# Nanobody mutations against a bacterial SprT-like domain-containing protein

The target is a bacterial SprT-like domain-containing protein, with this sequence: MKKEGISLGELKKKLKKWQKNLLLNNWVISLKIVDFKRPDFCQSGDIKVDLKRKKATVLLTSRPFRDEEKVILHELVHLLLWDFDHFCERLALKHSRPMQGDHDKYFGKLEKQVSQLTEIYYFNYKKRTGSKT

The starting nanobody, numbered sequentially along the chain rather than by an antibody scheme: QVQLQESGGGSVQPGGSLTLSCAASGYTDSIAAMGWFRQAPGKENEGVAAIELRFGAITYADSVKGRFTISRDNAKDTVYLRMNSLKPEDTAIYYCASIPPRRSERNRWSYWGQGTQVTVSS

Computed backbone of the complex, before any changes:
């Protein structure tokens, strides 16, 4: 499936670049353009991970939007944190009865941190390769 | 933990325009997407428009495509629904809703506003 406005080849180059910059070269990471089947809102991206085989697939929506490179980076930051994130989630649930809002708080904090790291990595890369004066 | 407050509803003639607003408060780090739903008398609740807040991916129902525009104010936790070329069929209570972040397969519209009435009549 081909994404309107930017080629799959360009997106794969961006994936390889960020995989290298995040030191994830021991992973086999692929990119796929998908129609997310969730009917009630448009998800920008996702990542599917096989931790045992060190394989991952970054998924991007086929629908038009901007910031495809940042979505790729964002999902790779989730991959970078994958084992720690899942350990922390399991630990939190094992030792307490979850309240209705506890999952919202956990994932809210996770997404805030992933988003902040994404901006940090993106800014630092642009500073080194194309910053304006 | 998230509160949603709609505003901007009212009565207009066919062909008119309205803009709805939805302000979020409380623990707004727990918002992955915001959207608008509507329920006409005797009808089921239906999705109208949604926006993913992090990257701005947008969804519209086919019945409103080209007439309605969802947008957000990045400085505030507020989304807007600009409704143009309104028809009597758009008459409904419009609800703002939000999805907390989860691992992607478990996101649900968990927070809902009180609703705002939109009436389109000659």
């Amino acid at each position: 499936m081909k994404k309107e406005g930017i080629s799959l080849g360009e997106l794969k180059k961006k994936l390889k670049k960020w995989q290298k910059n995040l030191l994830l070269n021991n992973w086999v990471i692929s990119l796929k353009i998908v129609d997310f089947k969730r009917p009630d809102f448009c998800q920008s991206g996702d990542i599917k991970v096989d931790l045992k085989r060190k394989k991952a697939t970054v998924l991007l929506t086929s629908r038009p939007f901007r910031d495809e490179e940042k979505v790729i980076l964002h999902e790779l930051v989730h991959l970078l944190l994958w084992d720690f994130d899942h350990f922390c989630e399991r630990l939190a649930l094992k030792h307490s009865r979850p309240m209705q809002g506890d999952h919202d708080k956990y994932f809210g904090k996770l997404e805030k941190q992933v988003s902040q790291l994404t901006e940090i990595y993106y800014f630092n890369y642009k500073k080194r390769t194309g910053s304006k004066t | 933990q998230v509160q949603l407050q709609e505003s901007g509803g009212g009565s207009v003639q066919p062909g008119g325009s309205l803009t709805l607003s939805c302000a979020a408060s409380g623990y707004t780090d727990s918002i992955a997407a915001m959207g608008w739903f509507r329920q006409a008398p005797g009808k089921e609740n239906e999705g109208v428009a949604a926006i993913e807040l992090r990257f701005g991916a947008i969804t519209y129902a086919d019945s409103v495509k080209g007439r309605f525009t969802i947008s957000r104010d990045n400085a505030k936790d507020t989304v807007y629904l600009r409704m143009n070329s309104l028809k009597p069929e758009d008459t409904a209570i419009y609800y703002c809703a939000s999805i907390p972040p989860r691992r992607s397969e478990r996101n649900r519209w968990s927070y809902w506003g009180q609703g705002t009435q939109v009436t389109v009549s000659s």

Every structure and effect described here comes from computational prediction, not measurement.

## CDR2 and its partner loops

In our computational screen, tyrosine in place of the binder's Glu52 is predicted to weaken binding sharply. Glu52 lies against the target's Ser44 and hydrogen bonds to both its backbone and its side chain. With tyrosine, the nanobody settles in a different pose, and the ring meets the target's Leu93 and His103 instead. A bulky aromatic probably cannot reproduce the carboxylate's bonds, so the starting sequence remains the working design.

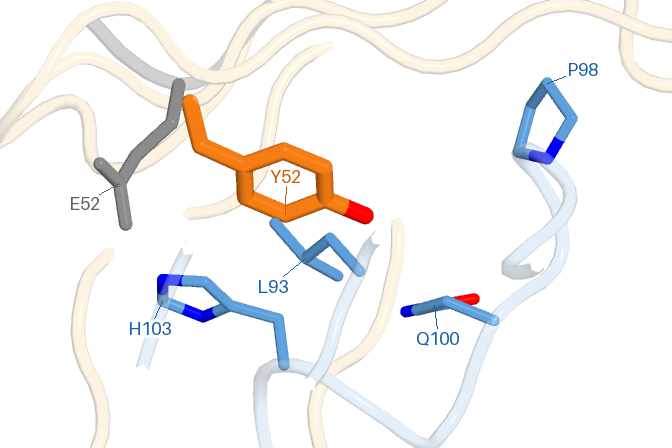
Tyrosine in place of Glu52 near the target's Leu93 and His103, with the old binder laid onto the new pose, the old side chain gray, the new one orange and target residues blue. Throughout, dashed lines are the polar contacts of just the one model drawn; only those that persist from model to model count as bonds in the text.

Valine in place of Tyr27, together with aspartate in place of Arg54, yields a binder predicted to grip far less firmly than the working design. Tyr27, in CDR1, rests on the target's Lys105, while Arg54, in CDR2, lies against its His74 and forms a salt bridge with its Glu111. The variant has no reliable pose. Putting a negative charge near Glu111 is a plausible cause, but the smaller side chain at 27 could also contribute.

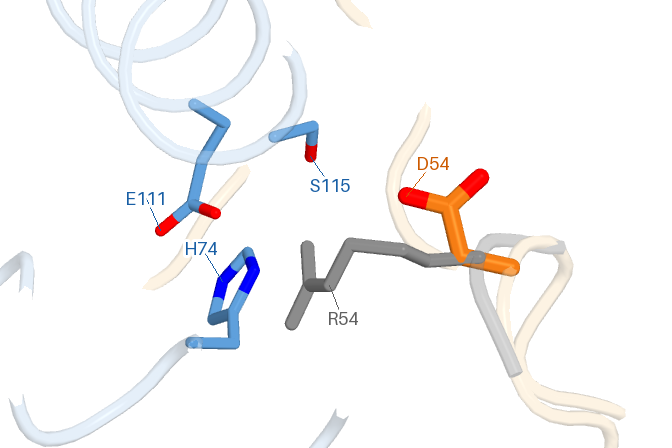
Aspartate in place of Arg54, with the target's His74, Glu111 and Ser115.

With alanine in place of Thr59, predicted binding is essentially unaltered. This CDR2 threonine hydrogen bonds to the target's Arg63 and to the backbone of its Cys42. Alanine gives up both bonds and simply nestles against Cys42, while the binder's Glu52 picks up contact with the target's Gln43. The hydroxyl therefore looks dispensable, but with nothing gained overall, the working design keeps threonine.

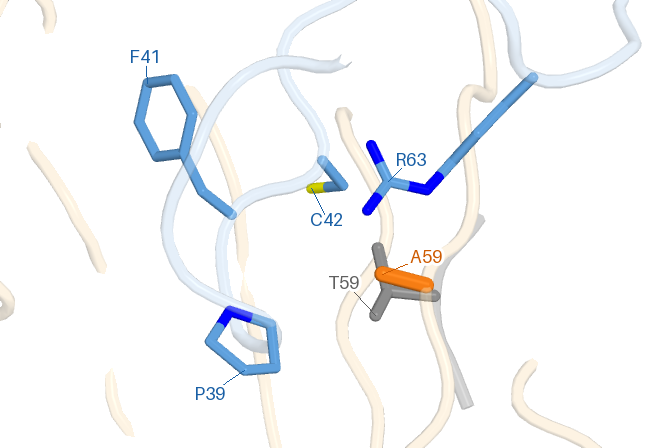
Alanine in place of Thr59, with the target's Phe41, Cys42 and Arg63.

The variant with tyrosine in place of Phe55 and leucine in place of Tyr111 has greatly decreased predicted affinity. Phe55, in CDR2, sits against the target's Ser44 and the helical residues Lys70, Val71 and His74. Tyrosine keeps the helix contacts and adds hydrogen bonds to His74 and, backbone to backbone, Arg66, though it loses Ser44. In CDR3, Tyr111 touches and hydrogen bonds to the target's Asp104, whereas leucine makes no consistent contact. That lost bond may be the larger cost, but the pair does not separate the two effects.

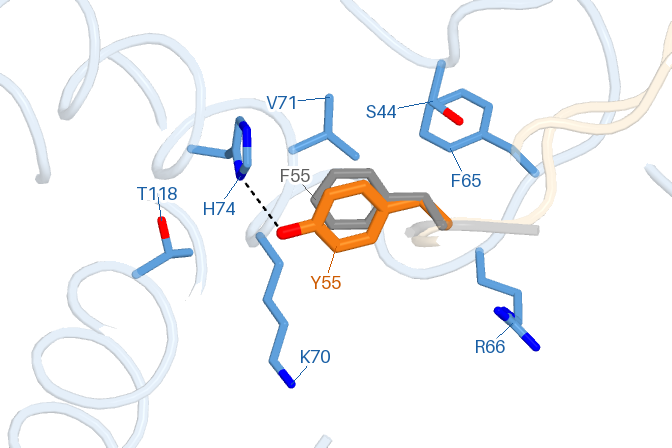
Tyrosine in place of Phe55, with the target's Ser44, Arg66, Lys70, Val71 and His74.

For the variant with leucine in place of Phe55 and glutamate in place of Pro100, predicted affinity falls steeply relative to the working design. No dependable pose emerges. Leucine is hydrophobic but lacks the flat ring that lies against the target's helix. Pro100, in CDR3, touches the target's Asp104, so glutamate there could bring like charges together while also loosening the loop. Either mutation might be responsible.

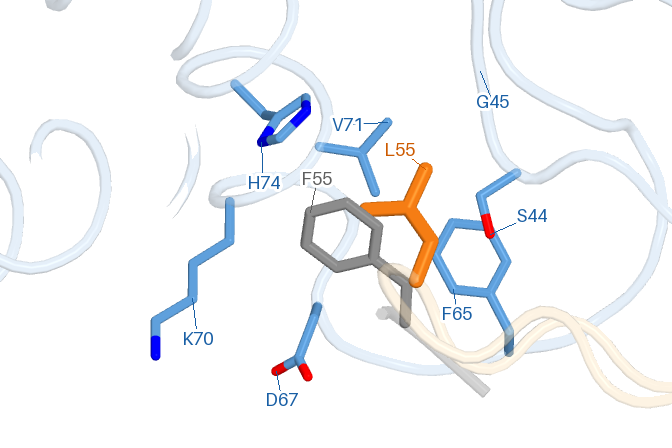
Leucine in place of Phe55, laid onto the earlier design's pose, with the target's Ser44, Lys70, Val71 and His74.

The verdict on glutamine in place of Ile58 is diminished predicted affinity versus the working design. Both side chains only graze the target's Cys42 and Arg63, so direct contacts do not explain the drop. Farther away, the binder's Arg102 loses its salt bridge to the target's Asp104, and the binder's Ser104 loses its hydrogen bond to the target's Asp46. Perhaps the isoleucine helps support the nanobody's own binding surface.

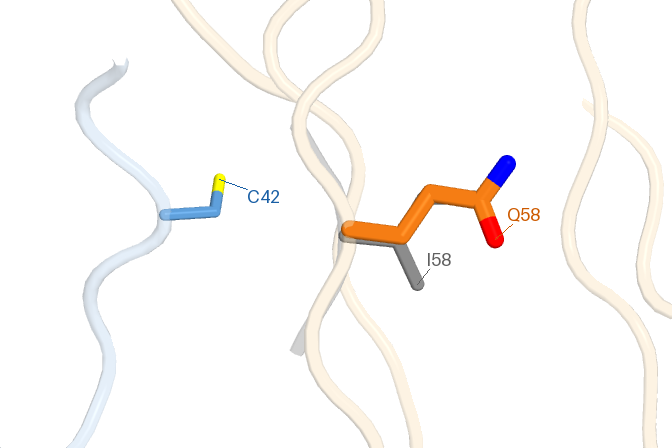
Glutamine in place of Ile58, beside the target's Cys42.

## CDR3 and the target's acidic helices

Our screen predicts that asparagine in place of Pro100 weakens binding severely. Asparagine still lies against the target's Asp104, as proline does. Nearby, however, the binder's Arg102 comes away from the target's Phe107, and its Ser104 no longer bonds to the target's Asp46. Proline restricts the backbone, so my inference is that it matters more for shaping CDR3 than for its own contact.

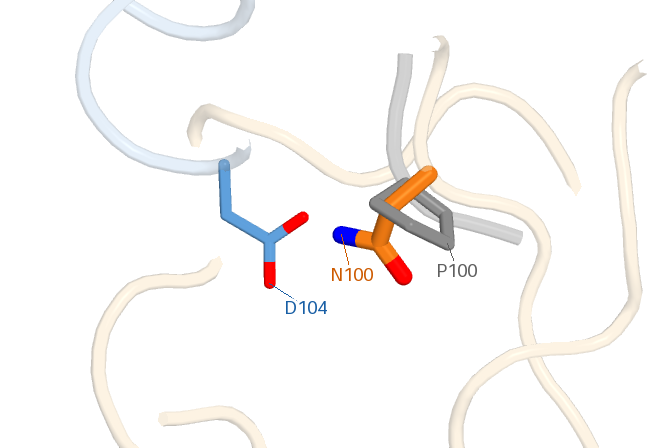
Asparagine in place of Pro100, beside the target's Asp104.

Serine in place of Thr59, combined with proline in place of Arg103, gives a binder expected to hold the target less firmly than the working design. Serine only brushes the target's Phe41 and Cys42, without threonine's hydrogen bonds. Arg103 forms salt bridges with the target's Asp85 and Glu89, bonds to its His86 and lies against its Phe107, and proline keeps none of this. The neighboring Arg102 takes over both salt bridges but abandons its own with the target's Asp104. Since alanine is tolerated at 59, losing the arginine is the likelier cause.

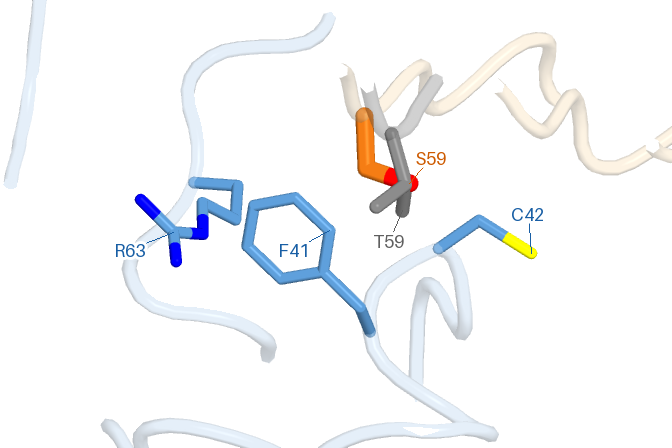
Serine in place of Thr59, with the target's Phe41, Cys42 and Arg63.

With aspartate in place of Ser30 and phenylalanine in place of Tyr111, predicted binding is drastically reduced. Both original residues engage the target's Asp104, with Ser30 in CDR1 bonding to its backbone and Tyr111 to its side chain. The variant cannot be placed with confidence. One mutation brings a negative charge toward that aspartate and the other removes a hydroxyl that bonds to it, so both are reasonable suspects.

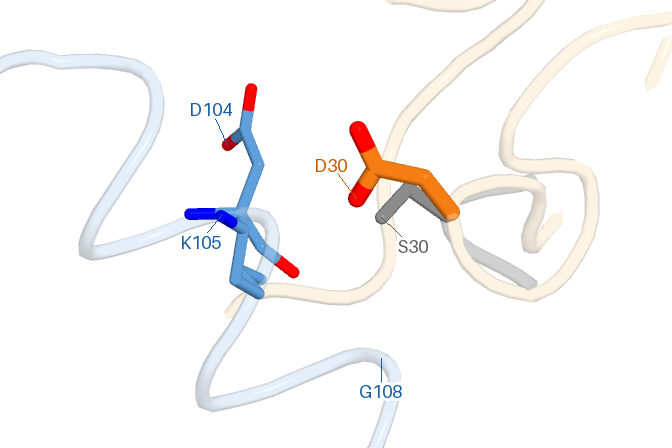
Aspartate in place of Ser30, with the target's Asp104, Lys105 and Gly108.

## The Cys42 loop and surrounding surface

The variant with serine in place of Phe55 shows a large decrease in computed affinity. It has no convincing pose, and here the mutation stands alone. A small polar side chain presumably cannot cover the surface that the ring occupies across the target's Ser44, Lys70, Val71 and His74. This is direct support for treating Phe55 as an anchor.

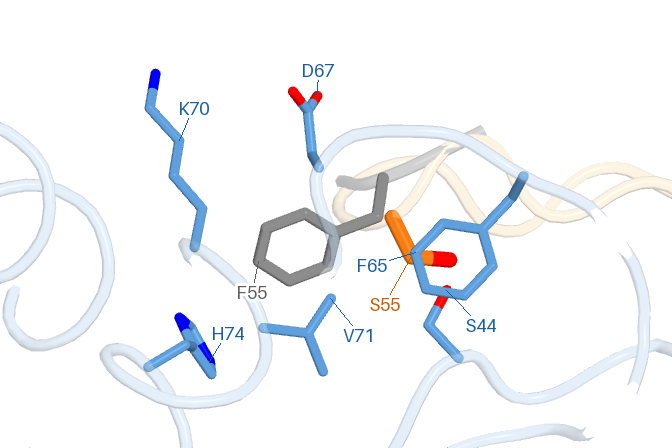
Serine in place of Phe55, laid onto the earlier design's pose, with the target's Ser44, Lys70, Val71 and His74.

For the variant with valine in place of Ala57 and serine in place of Pro101, predicted affinity rises relative to the working design. Alanine touches only the target's Cys42, while the branched valine also reaches Ser44 and Phe65. Next door, the binder's Glu52 gains contact with the target's Gln43, and Phe55 with its Asp67. In CDR3, serine keeps proline's contact with the target's Phe107 but drops the one with Glu111. Fuller packing around position 57 is an appealing explanation, although neither mutation is tested alone. Both are carried into the new working design.

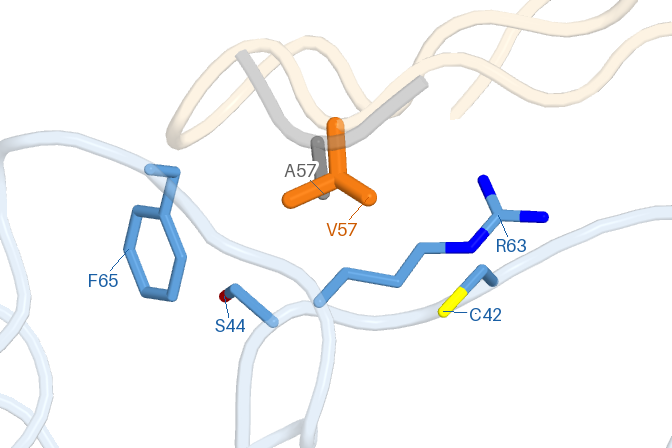
Valine in place of Ala57, with the target's Cys42, Ser44, Arg63 and Phe65.

With serine in place of Glu52, predicted affinity ends up far below the working design's. Glutamate now lies along the target's Gln43 and Ser44 and still makes both hydrogen bonds to the latter. The serine variant yields no trustworthy pose, probably because its side chain is too short to bridge the gap. With tyrosine also faring badly, this site seems to need glutamate's particular reach and bonding geometry.

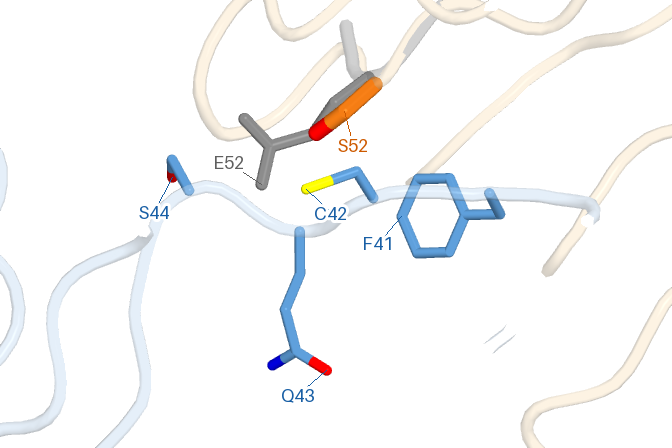
Serine in place of Glu52, laid onto the earlier design's pose, with the target's Cys42, Gln43 and Ser44.

In the screen, arginine in place of the binder's Asn107 is predicted to strengthen binding. This CDR3 asparagine makes a backbone hydrogen bond to the target's Arg38, whereas arginine lies against the target's Gln43. Elsewhere, the binder's Thr59 settles against the target's Arg63, and Tyr111 gains a hydrogen bond to its Gln100. The arginine forms no salt bridge, so the benefit may come from its long side chain and a better seating of the whole interface. Arg107 joins the working design.

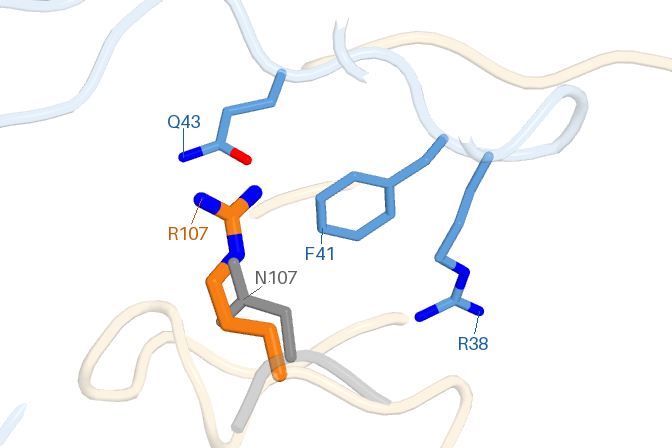
Arginine in place of Asn107, with the target's Arg38, Phe41 and Gln43.

## Helix contacts and the edges of CDR2 and CDR3

Valine in place of Phe55, along with valine in place of Arg103, produces a binder modelled to grip much less firmly than the working design. Phe55 now spans the target's Ser44, Asp67, Lys70, Val71 and His74, and Arg103 still pairs with its Asp85 and Glu89. No credible pose remains. Valine offers neither the ring's area nor the arginine's charge, so the variant probably weakens two anchors at once.

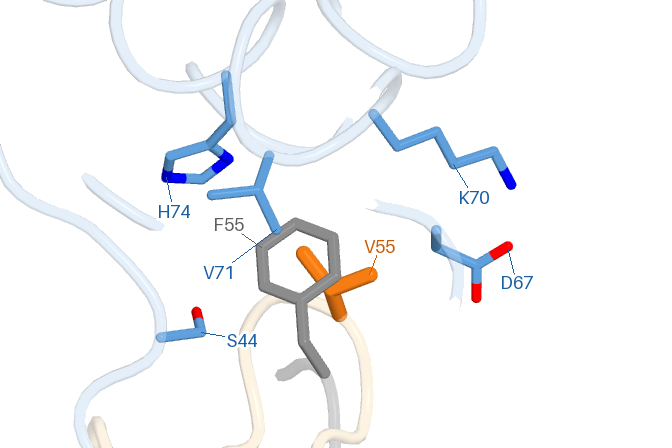
Valine in place of Phe55, with the target's Ser44, Asp67, Lys70, Val71 and His74.

With alanine in place of Val57 and valine in place of Pro100, predicted binding is reduced. Position 57 goes from touching the target's Cys42, Ser44, Arg63 and Phe65 to touching Cys42 alone, and the binder's Ala50, Glu52 and Thr59 all stop resting on that cysteine. At 100, proline and valine alike scarcely reach the target's Asp104. The result fits a packing role for Val57, but losing proline's rigidity could account for it too.

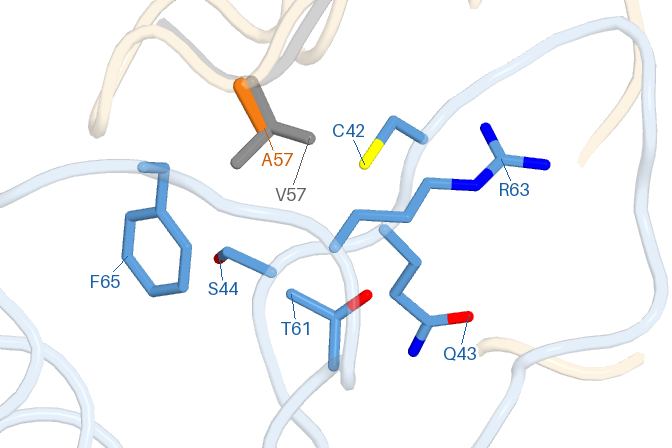
Alanine in place of Val57, with the target's Cys42, Ser44, Arg63 and Phe65.

The variant with asparagine in place of Ser110 has decreased predicted affinity. This CDR3 serine only skims the target's Gln100, and asparagine has no lasting contact, so the local change explains little. CDR2 does rearrange: Arg54 gains bonds to the target's Ser44 and Glu75, while Ala50 and Glu52 leave its Cys42 and Thr59 leaves its Arg63. New polar bonds do not guarantee a better interface.

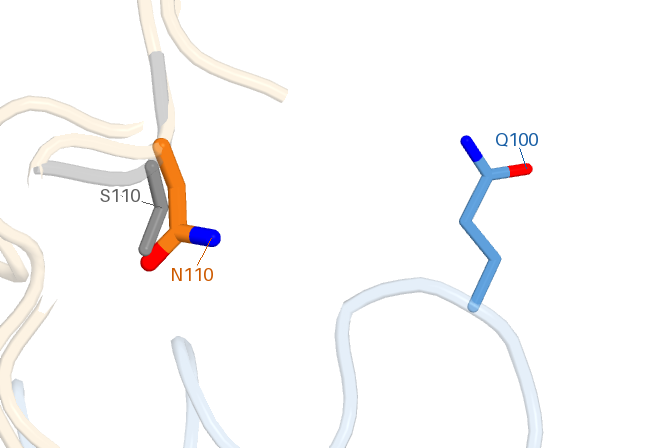
Asparagine in place of Ser110, near the target's Gln100.

For the variant with arginine in place of both Phe55 and Thr59, predicted affinity falls far below the working design's. Its pose is too uncertain to interpret. Arginine at 55 would put a flexible, charged chain on the ring's site by the target's Lys70 and Val71. At 59, where threonine fits against the target's Phe41, Cys42 and Arg63, it could add crowding and charge repulsion. The two effects cannot be separated.

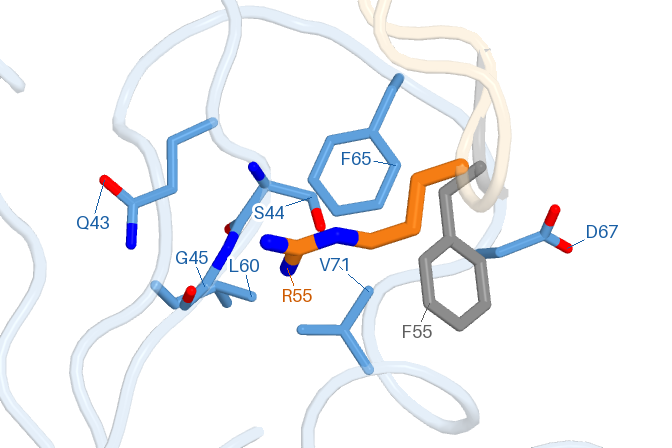
Arginine in place of Phe55, laid onto the earlier design's pose, with the target's Ser44, Phe65, Asp67 and Val71.

## The whole interface

The best design overall carries valine in place of Ala57, serine in place of Pro101 and arginine in place of Asn107. It is predicted to bind far better than the starting nanobody, with a confidently modelled interface.

Its sequence is: QVQLQESGGGSVQPGGSLTLSCAASGYTDSIAAMGWFRQAPGKENEGVAAIELRFGVITYADSVKGRFTISRDNAKDTVYLRMNSLKPEDTAIYYCASIPSRRSERRRWSYWGQGTQVTVSS

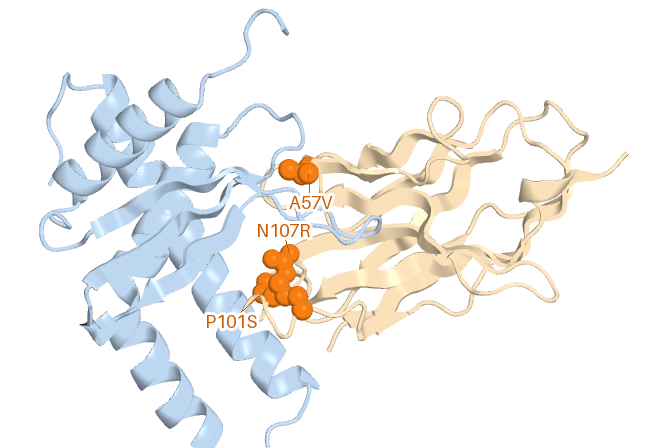
The final complex, with the target pale blue, the binder pale orange and the side chains that differ from the start as orange spheres.

So what does this target want? In CDR2, the predictions favor phenylalanine at 55 against the target's Lys70, Val71 and His74, and glutamate at 52 bonding to its Ser44. Single mutations support both. Around the target's Cys42 they favor compact side chains, with valine at 57 and threonine or alanine at 59, plus an arginine at binder position 107 reaching Gln43.

The target's acidic residues appear to suit positive charges and hydrogen bond donors. The binder's Arg54 pairs with Glu111, Arg102 with Asp104, and Arg103 with Asp85 and Glu89, while Tyr111 bonds to Asp104 and Gln100. That evidence is softer, coming from modelled contacts and paired mutations.

The predictions argue against shrinking the ring at 55, replacing Glu52, or adding acidic side chains near the target's Asp104 and Glu111. They also favor keeping the binder's Ile58, Pro100 and Ser110, where mutations cost predicted affinity even though these residues make little contact.